The binder, a nanobody, covers a surface of an HTH domain-containing protein made up of a helix near the N-terminus and two loops with their adjoining segments.

Target sequence: MKTQNDLLGVLSRHIGRERAAGAAALARELGIDTRQLRKLVSELRLEGIAVCAHPRDGYYIAETVEELEETCQFLHARSMHALTLESRLRKIPLSDLIGQLHLRT

Starting nanobody: QWQLVESGGGLVQAGGSLRLSCTASGFTLSNFLNGWYRQTAGNEREWVAFIWPRGSTDYADSVKGRFTISRDNAKNTVYLQMNSLKPEDTAVYYCATFVFFPTAVGLYWGQGTPVTVSS

This is the structural model for those sequences.
């Protein structure tokens, strides 16, 4: 069974955006499908490992703060899109939904 | 400056044991994921073992049961105890640390320590 540490072992050869590895190639090397690959990437990120992704280039470990920031901005945009969808389904303004989340914390 | 320095490599007979050490300066190892990698001539580096900040460990299948990674936080040092060594364990062993700060990121490497296992 492949774990996040198996993925990290492979990704250690892919430091920086110019050395990114495509998702299909990584999944093939690990003998897993791309759904499981995304799960392992998420697990590494939750542990604080700077796994970056670029839609055209694939996955890599950040070499610079700029690369990490780019990935964080992408993740932020995805989170805001999900909150926008929720606000539409609940029929409340996005600003109100965000305010409700703040009050819960 | 941040440095990782490996030591403890050498020549050992098959079935023997070695303990590798990696001492960090300039940063605290226990804040980060630490690991050992190895590389044979003409091949890519392969991971061997990881130790996480909270102490959990994991190993490549080829070394499970024979190698043990550990860390001494007071000495800022990570170890790799290698038992029941085989000729295929012959490689240059590298210490690595995965670093993340608000202003710095990276995978930091030592210079490597060669290990030769003779039959």
């Amino acid at each position: 069974m492949k774990t996040q540490n198996d993925l990290l072992g492979v990704l250690s050869r892919h430091i920086g955006r110019e050395r990114a590895a495509g998702a299909a190639a990584l999944a093939r090397e690990l003998g897993i499908d791309t759904r499981q690959l995304r799960k392992l990437v998420s697990e590494l990120r939750l542990e604080g490992i700077a796994v970056c992704a670029h839609p055209r280039d694939g996955y890599y470990i950040a070499e610079t703060v700029e690369e990490l920031e780019e990935t964080c901005q992408f993740l932020h945009a995805r989170s805001m899109h999900a909150l926008t969808l929720e606000s539409r389904l609940r029929k409340i303004p996005l600003s109100d939904l965000i305010g409700q989340l703040h009050l819960r914390t | 400056q941040w440095q990782l320095v490996e030591s403890g490599g050498g020549l050992v007979q098959a079935g023997g044991s070695l303990r590798l050490s990696c001492t960090a300066s300039g940063f605290t190892l226990s804040n980060f994921l630490n690991g050992w990698y190895r590389q044979t001539a003409g091949n890519e580096r392969e991971w061997v073992a990881f130790i996480w900040p909270r102490g959990s460990t994991d190993y490549a299948d080829s070394v499970k049961g024979r190698f043990t990674i550990s860390r001494d936080n007071a000495k800022n040092t990570v170890y790799l105890q290698m038992n029941s060594l085989k000729p295929e364990d012959t490689a240059v062993y590298y210490c690595a640390t995965f670093v993340f700060f608000p202003t710095a990121v990276g995978l930091y490497w030592g210079q490597g320590t060669p290990v030769t296992v003779s039959s």

All structures here are models, and the effects on binding are predicted from their interfaces, not measured. Numbering is sequential along each chain and follows no antibody scheme. Every substitution is in the binder, and each mutant is built on and compared with the current lead, the best design so far.

## Mutant 1: position 103

Binder Thr103, in CDR3, only grazes target Val65. What does T103Y do?

Result: The mutant ranks worse, and the starting design remains the current lead. No reliable binding geometry emerges, so the contacts offer no explanation.

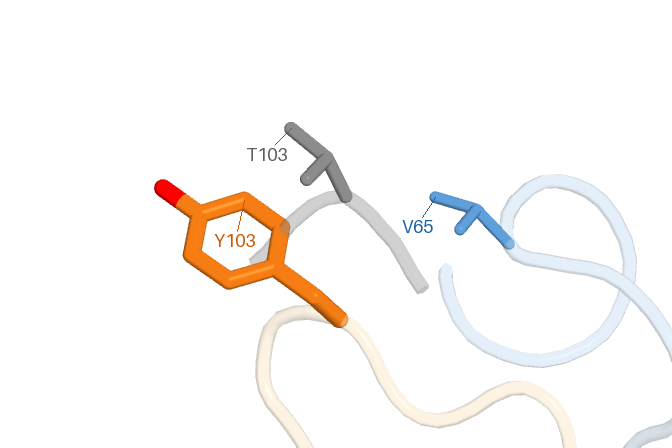
T103Y overlaid on the earlier design's pose near target Val65, with the old side chain gray, the new one orange and the target residue blue. Only one of the repeated predictions is pictured each time, with dashes for its possible hydrogen bonds; only those that persist from model to model count as bonds in the text.

## Mutant 2: position 50

In CDR2, binder Phe50 rests against target Asn5 and Leu8. How does adding a hydroxyl through F50Y affect the complex?

Result: F50Y is predicted to strengthen binding and is carried forward. Tyrosine keeps both contacts and forms a hydrogen bond to the backbone of target Gly9, which probably helps anchor the ring. Elsewhere, binder Phe101 gains contact with target Val65 and Leu68.

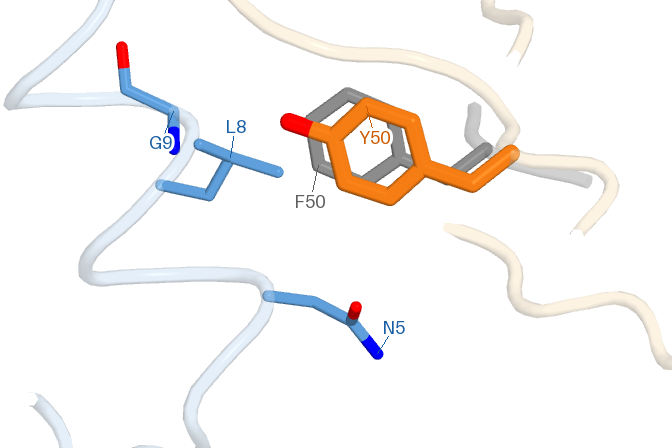
F50Y with target Asn5, Leu8 and Gly9.

## Mutant 3: positions 101 and 104

Binder Phe101 now lies against target Val65 and Leu68, while its CDR3 neighbor Ala104 has no consistent partner. What follows from combining F101T and A104R?

Result: Predicted affinity is much higher, and both substitutions join the current lead. Thr101 only brushes target Leu68, and Arg104 hardly reaches target Val65. These light contacts do not explain the gain, and neither substitution can be credited alone.

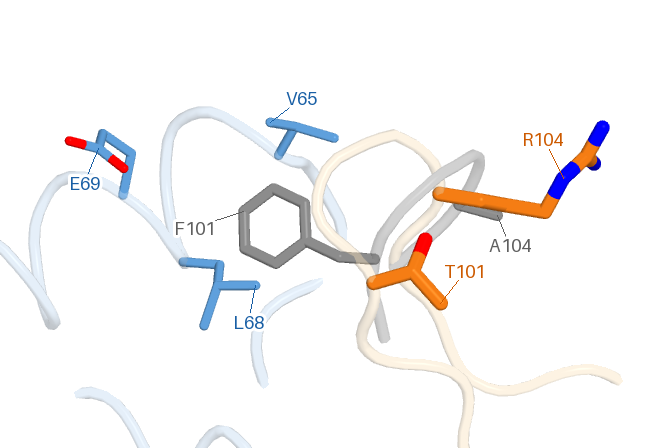
F101T and A104R with target Val65, Leu68 and Glu69.

## Mutant 4: positions 33 and 50

Binder Leu33, in CDR1, touches target Ile49, and binder Tyr50 meets target Asn5, Leu8 and Gly9. What if L33V and Y50N shrink both side chains?

Result: The pair is predicted to be strongly deleterious and is dropped. The model cannot place the binder with confidence. Lost packing is a plausible cause, at either position or both.

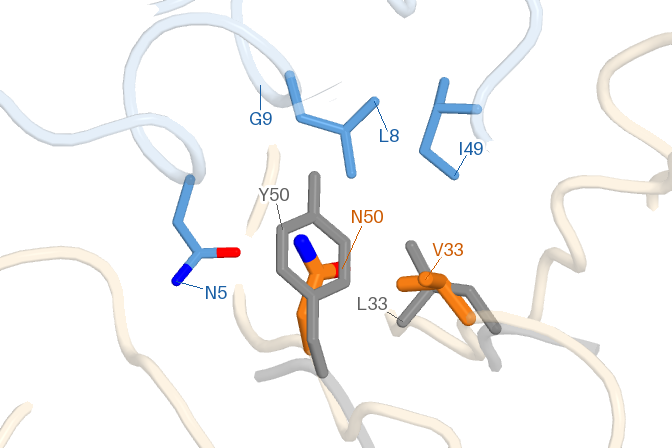
Y50N and L33V with target Asn5, Leu8, Gly9 and Ile49.

## Mutant 5: positions 101 and 105

Binder Thr101 skims target Leu68, while Val105, also in CDR3, nestles against target Ala62, Glu63, Thr64, Val65 and Leu68. How do T101I and V105R fare together?

Result: This mutant ranks far worse, leaving the current lead in place. Its binding geometry is uncertain. A long, charged arginine may fit poorly where valine sits, though its effect is not isolated.

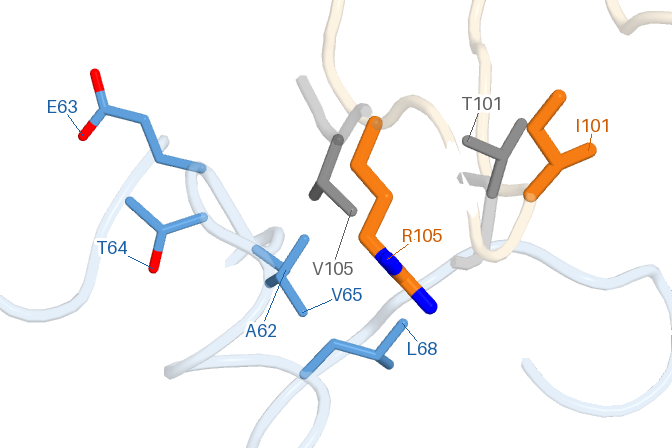
V105R and T101I with target Ala62, Glu63, Thr64, Val65 and Leu68.

## Mutant 6: position 105

What happens when V105Y puts an aromatic ring where binder Val105 meets target Ala62 through Val65 and Leu68?

Result: V105Y is predicted to weaken binding greatly and is set aside. Tyrosine still touches target Thr64, Val65 and Leu68 but loses Ala62 and Glu63, suggesting that the ring cannot settle against the loop as valine does.

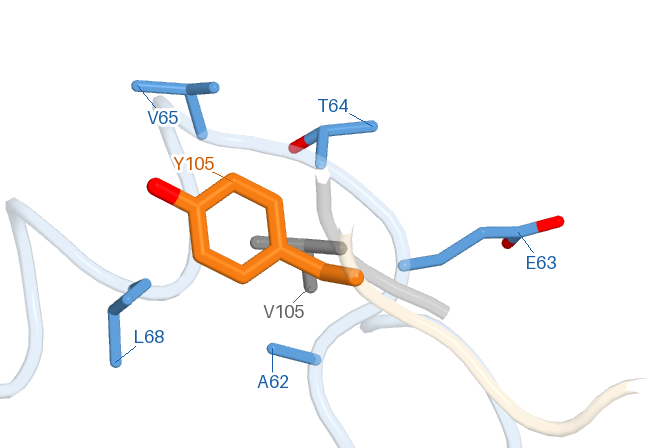
V105Y with target Ala62, Glu63, Thr64, Val65 and Leu68.

## Mutant 7: position 106

Binder Gly106, in CDR3, makes only glancing contact with target Ala62 and Glu63. What is the effect of G106Y?

Result: Predicted affinity is much lower, so glycine stays. The mutant has no dependable pose. There may be little room for a side chain here, or the loop may need glycine's backbone flexibility.

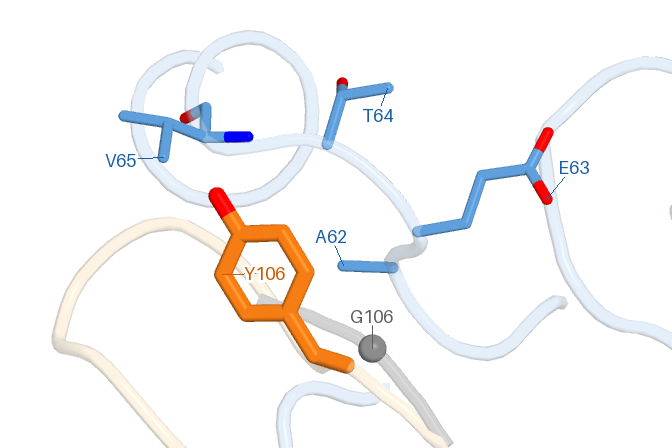
G106Y overlaid on the earlier design's pose, with target Ala62, Glu63, Thr64 and Val65.

## Mutant 8: position 105

Binder Val105 presents a nonpolar side chain to target Ala62 through Val65 and Leu68. How does the smaller, polar serine of V105S compare?

Result: It is predicted to destabilize the complex substantially, and valine is retained. Serine forms a hydrogen bond to the backbone of target Ala62 but packs only against Thr64. The new bond apparently cannot make up for valine's broader contact.

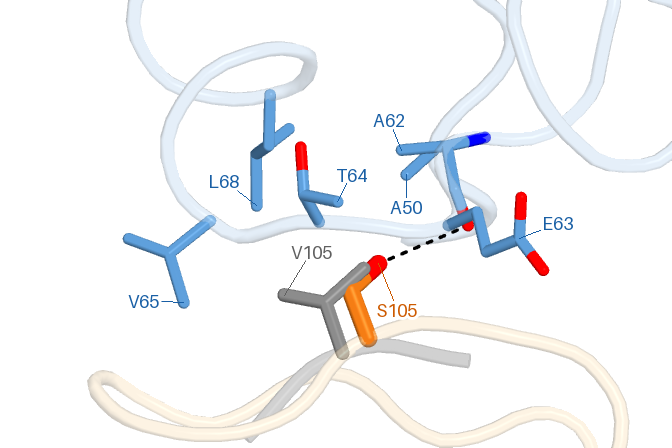
V105S with target Ala50, Ala62, Glu63, Thr64, Val65 and Leu68.

## Mutant 9: positions 50 and 106

Binder Tyr50 engages target Asn5, Leu8 and Gly9, and binder Gly106 lightly touches target Ala62 and Glu63. What comes of Y50L with G106V?

Result: The combination ranks far worse and is not kept. No convincing arrangement emerges. Loss of the tyrosine's ring and hydrogen bond could be responsible, as could crowding at position 106.

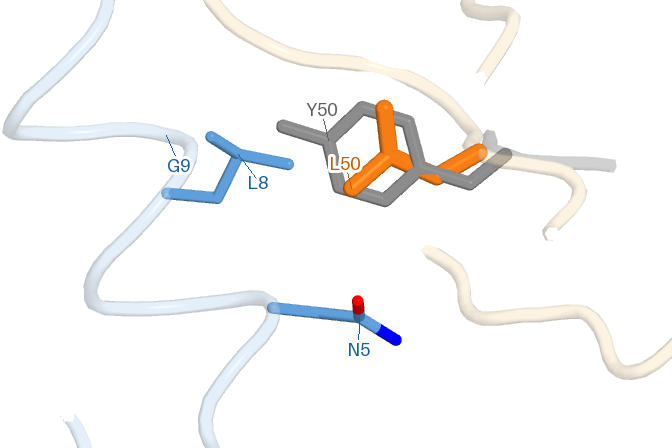
Y50L with target Asn5, Leu8 and Gly9.

## Mutant 10: position 50

Binder Tyr50 lies on target Asn5 and Leu8 and bonds to the backbone of Gly9. What does Y50K do by itself?

Result: Lysine is predicted to be highly deleterious, so tyrosine remains. The new contacts are uncertain, but a flexible, charged chain probably cannot reproduce the ring's flat packing surface.

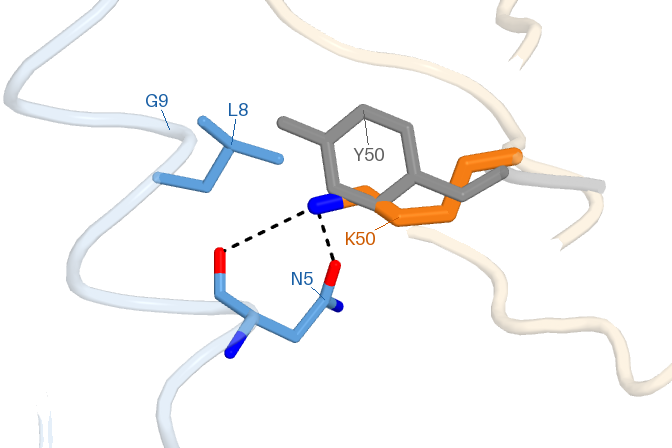
Y50K with target Asn5, Leu8 and Gly9.

## Mutant 11: positions 98 and 105

In CDR3, binder Phe98 contacts target Leu8, and binder Val105 contacts target Ala62 through Val65 and Leu68. How does the design respond to F98W and V105D?

Result: Together they are predicted to weaken binding sharply, and neither is adopted. The complex cannot be modelled reliably. Aspartate near target Glu63 may be unfavorable, or tryptophan may be too bulky.

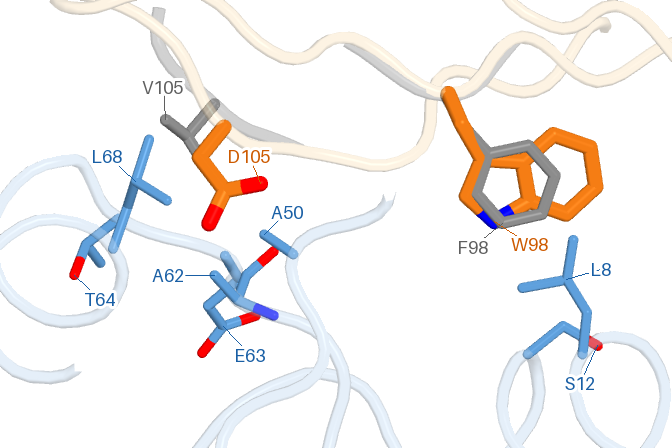
V105D and F98W overlaid on the earlier design's pose, with target Leu8, Ser12, Ala50, Ala62, Glu63, Thr64 and Leu68.

## Mutant 12: positions 33 and 105

Binder Leu33 leans on target Ile49, and binder Val105 on target Ala62 through Val65 and Leu68. What if L33V accompanies V105Y?

Result: The mutant ranks far worse and is discarded. Its pose is unresolved. V105Y alone already carries a large predicted penalty, so the contribution of L33V is unclear.

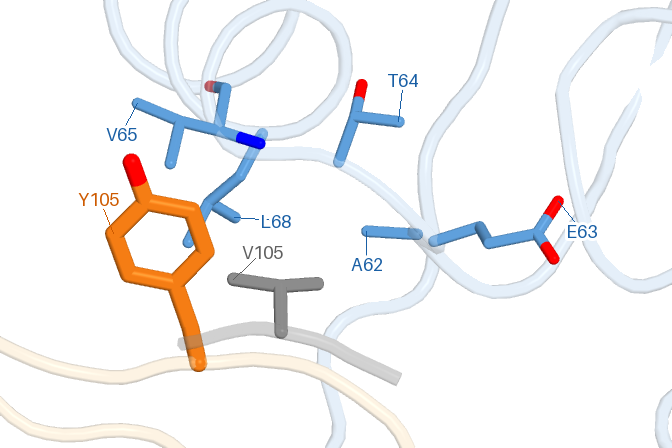
V105Y with target Ala62, Glu63, Thr64, Val65 and Leu68.

## Mutant 13: position 107

Binder Leu107, in CDR3, sits against target Ser12 and Ile15. What does shortening it through L107V do?

Result: L107V is predicted to be beneficial and enters the current lead. Valine keeps the contact with target Ile15 and gives up Ser12. The compact side chain may fit more comfortably, although the contacts alone do not account for the gain.

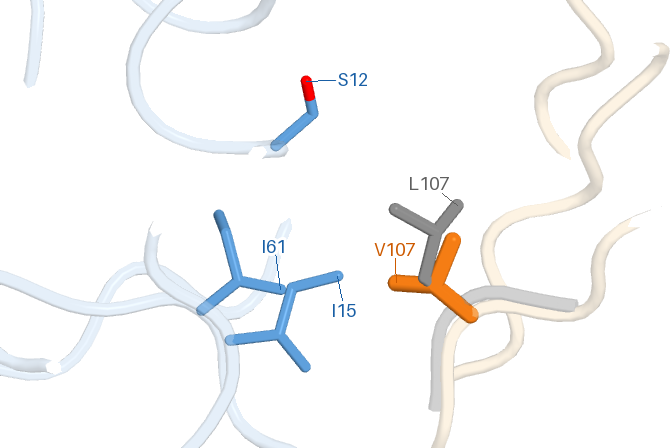
L107V with target Ser12, Ile15 and Ile61.

## Mutant 14: position 103

Binder Thr103 is just within reach of target Val65. How does the more hydrophobic T103L perform?

Result: The substitution is predicted to be neutral, and threonine stays. Leucine also only grazes target Val65, so it probably adds little packing.

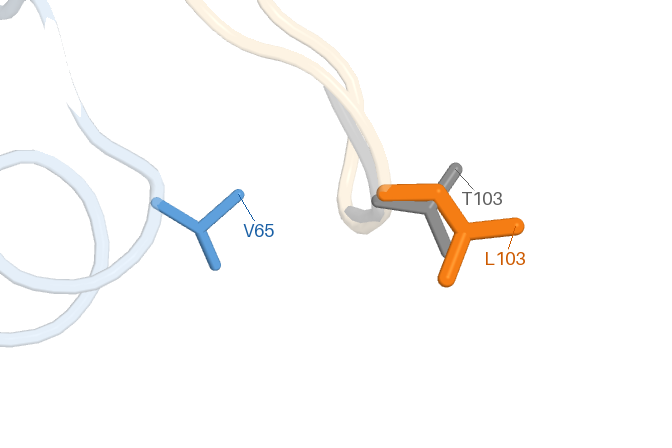
T103L with target Val65.

## Mutant 15: position 33

Binder Leu33 contacts target Ile49. What happens when L33W enlarges it?

Result: Predicted affinity is far lower, and leucine is kept. Tryptophan reaches target Glu47 and Gly48 as well as Ile49, but its bulk may disturb the fit of the surrounding interface. Wider contact need not mean a better fit.

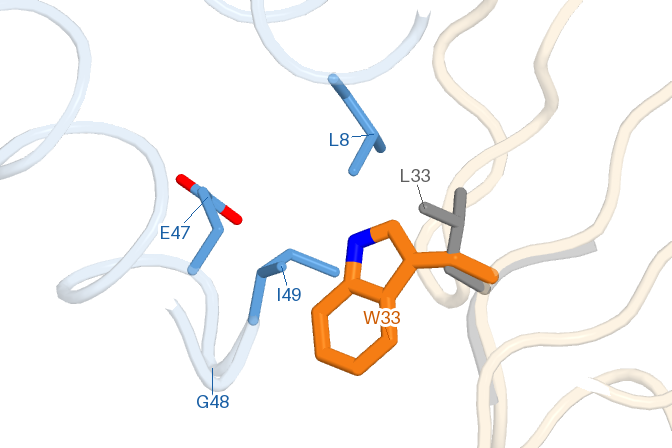
L33W with target Leu8, Glu47, Gly48 and Ile49.

## Mutant 16: position 58

In CDR2, binder Asp58 touches target Asn5 and forms a hydrogen bond with it. What does D58F change?

Result: The mutant ranks about the same, so the current lead stands. Phenylalanine keeps the contact without the hydrogen bond. Bonds appear between binder Tyr37 and target Ser12 and between binder Trp52 and target Asn5, perhaps offsetting the loss.

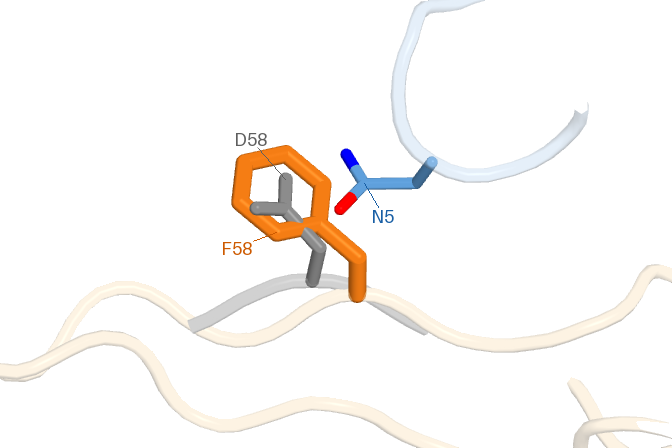
D58F with target Asn5.

## Which design ranks best overall?

The best design carries F50Y, F101T, A104R and L107V. It ranks far better than the start, and its interface is predicted with confidence.

Final sequence: QWQLVESGGGLVQAGGSLRLSCTASGFTLSNFLNGWYRQTAGNEREWVAYIWPRGSTDYADSVKGRFTISRDNAKNTVYLQMNSLKPEDTAVYYCATFVFTPTRVGVYWGQGTPVTVSS

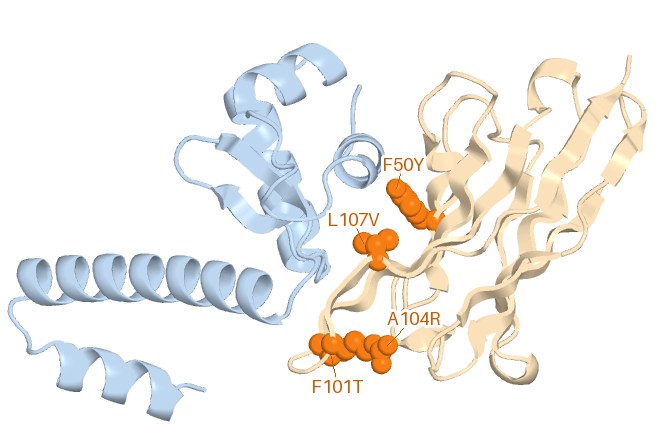
The whole final complex, with the target pale blue, the binder pale orange and the side chains that differ from the start as orange spheres.

## What does this target want from a binder?

Along the target's N-terminal helix, the predictions favor tyrosine at binder position 50, combining ring packing with a backbone hydrogen bond, and valine over leucine at 107. Binder Tyr37, Glu44, Trp47 and Phe98 also line this helix, though none is varied alone. Position 58 accepts aspartate or phenylalanine.

At the target's loops, the predictions favor nonpolar side chains of moderate size: binder Val105 against target Ala62 through Val65 and Leu68, and binder Leu33 against target Ile49, which binder Trp52 and Phe100 also touch. Binder Thr101 and Arg104 are favored as a pair despite making little contact.

The predictions argue against lysine at binder position 50, tryptophan at 33, serine or tyrosine at 105, and tyrosine at 103 or 106. Overall, they favor preserving close packing, with glycine kept at 106, over adding bulk or trading that packing for a hydrogen bond.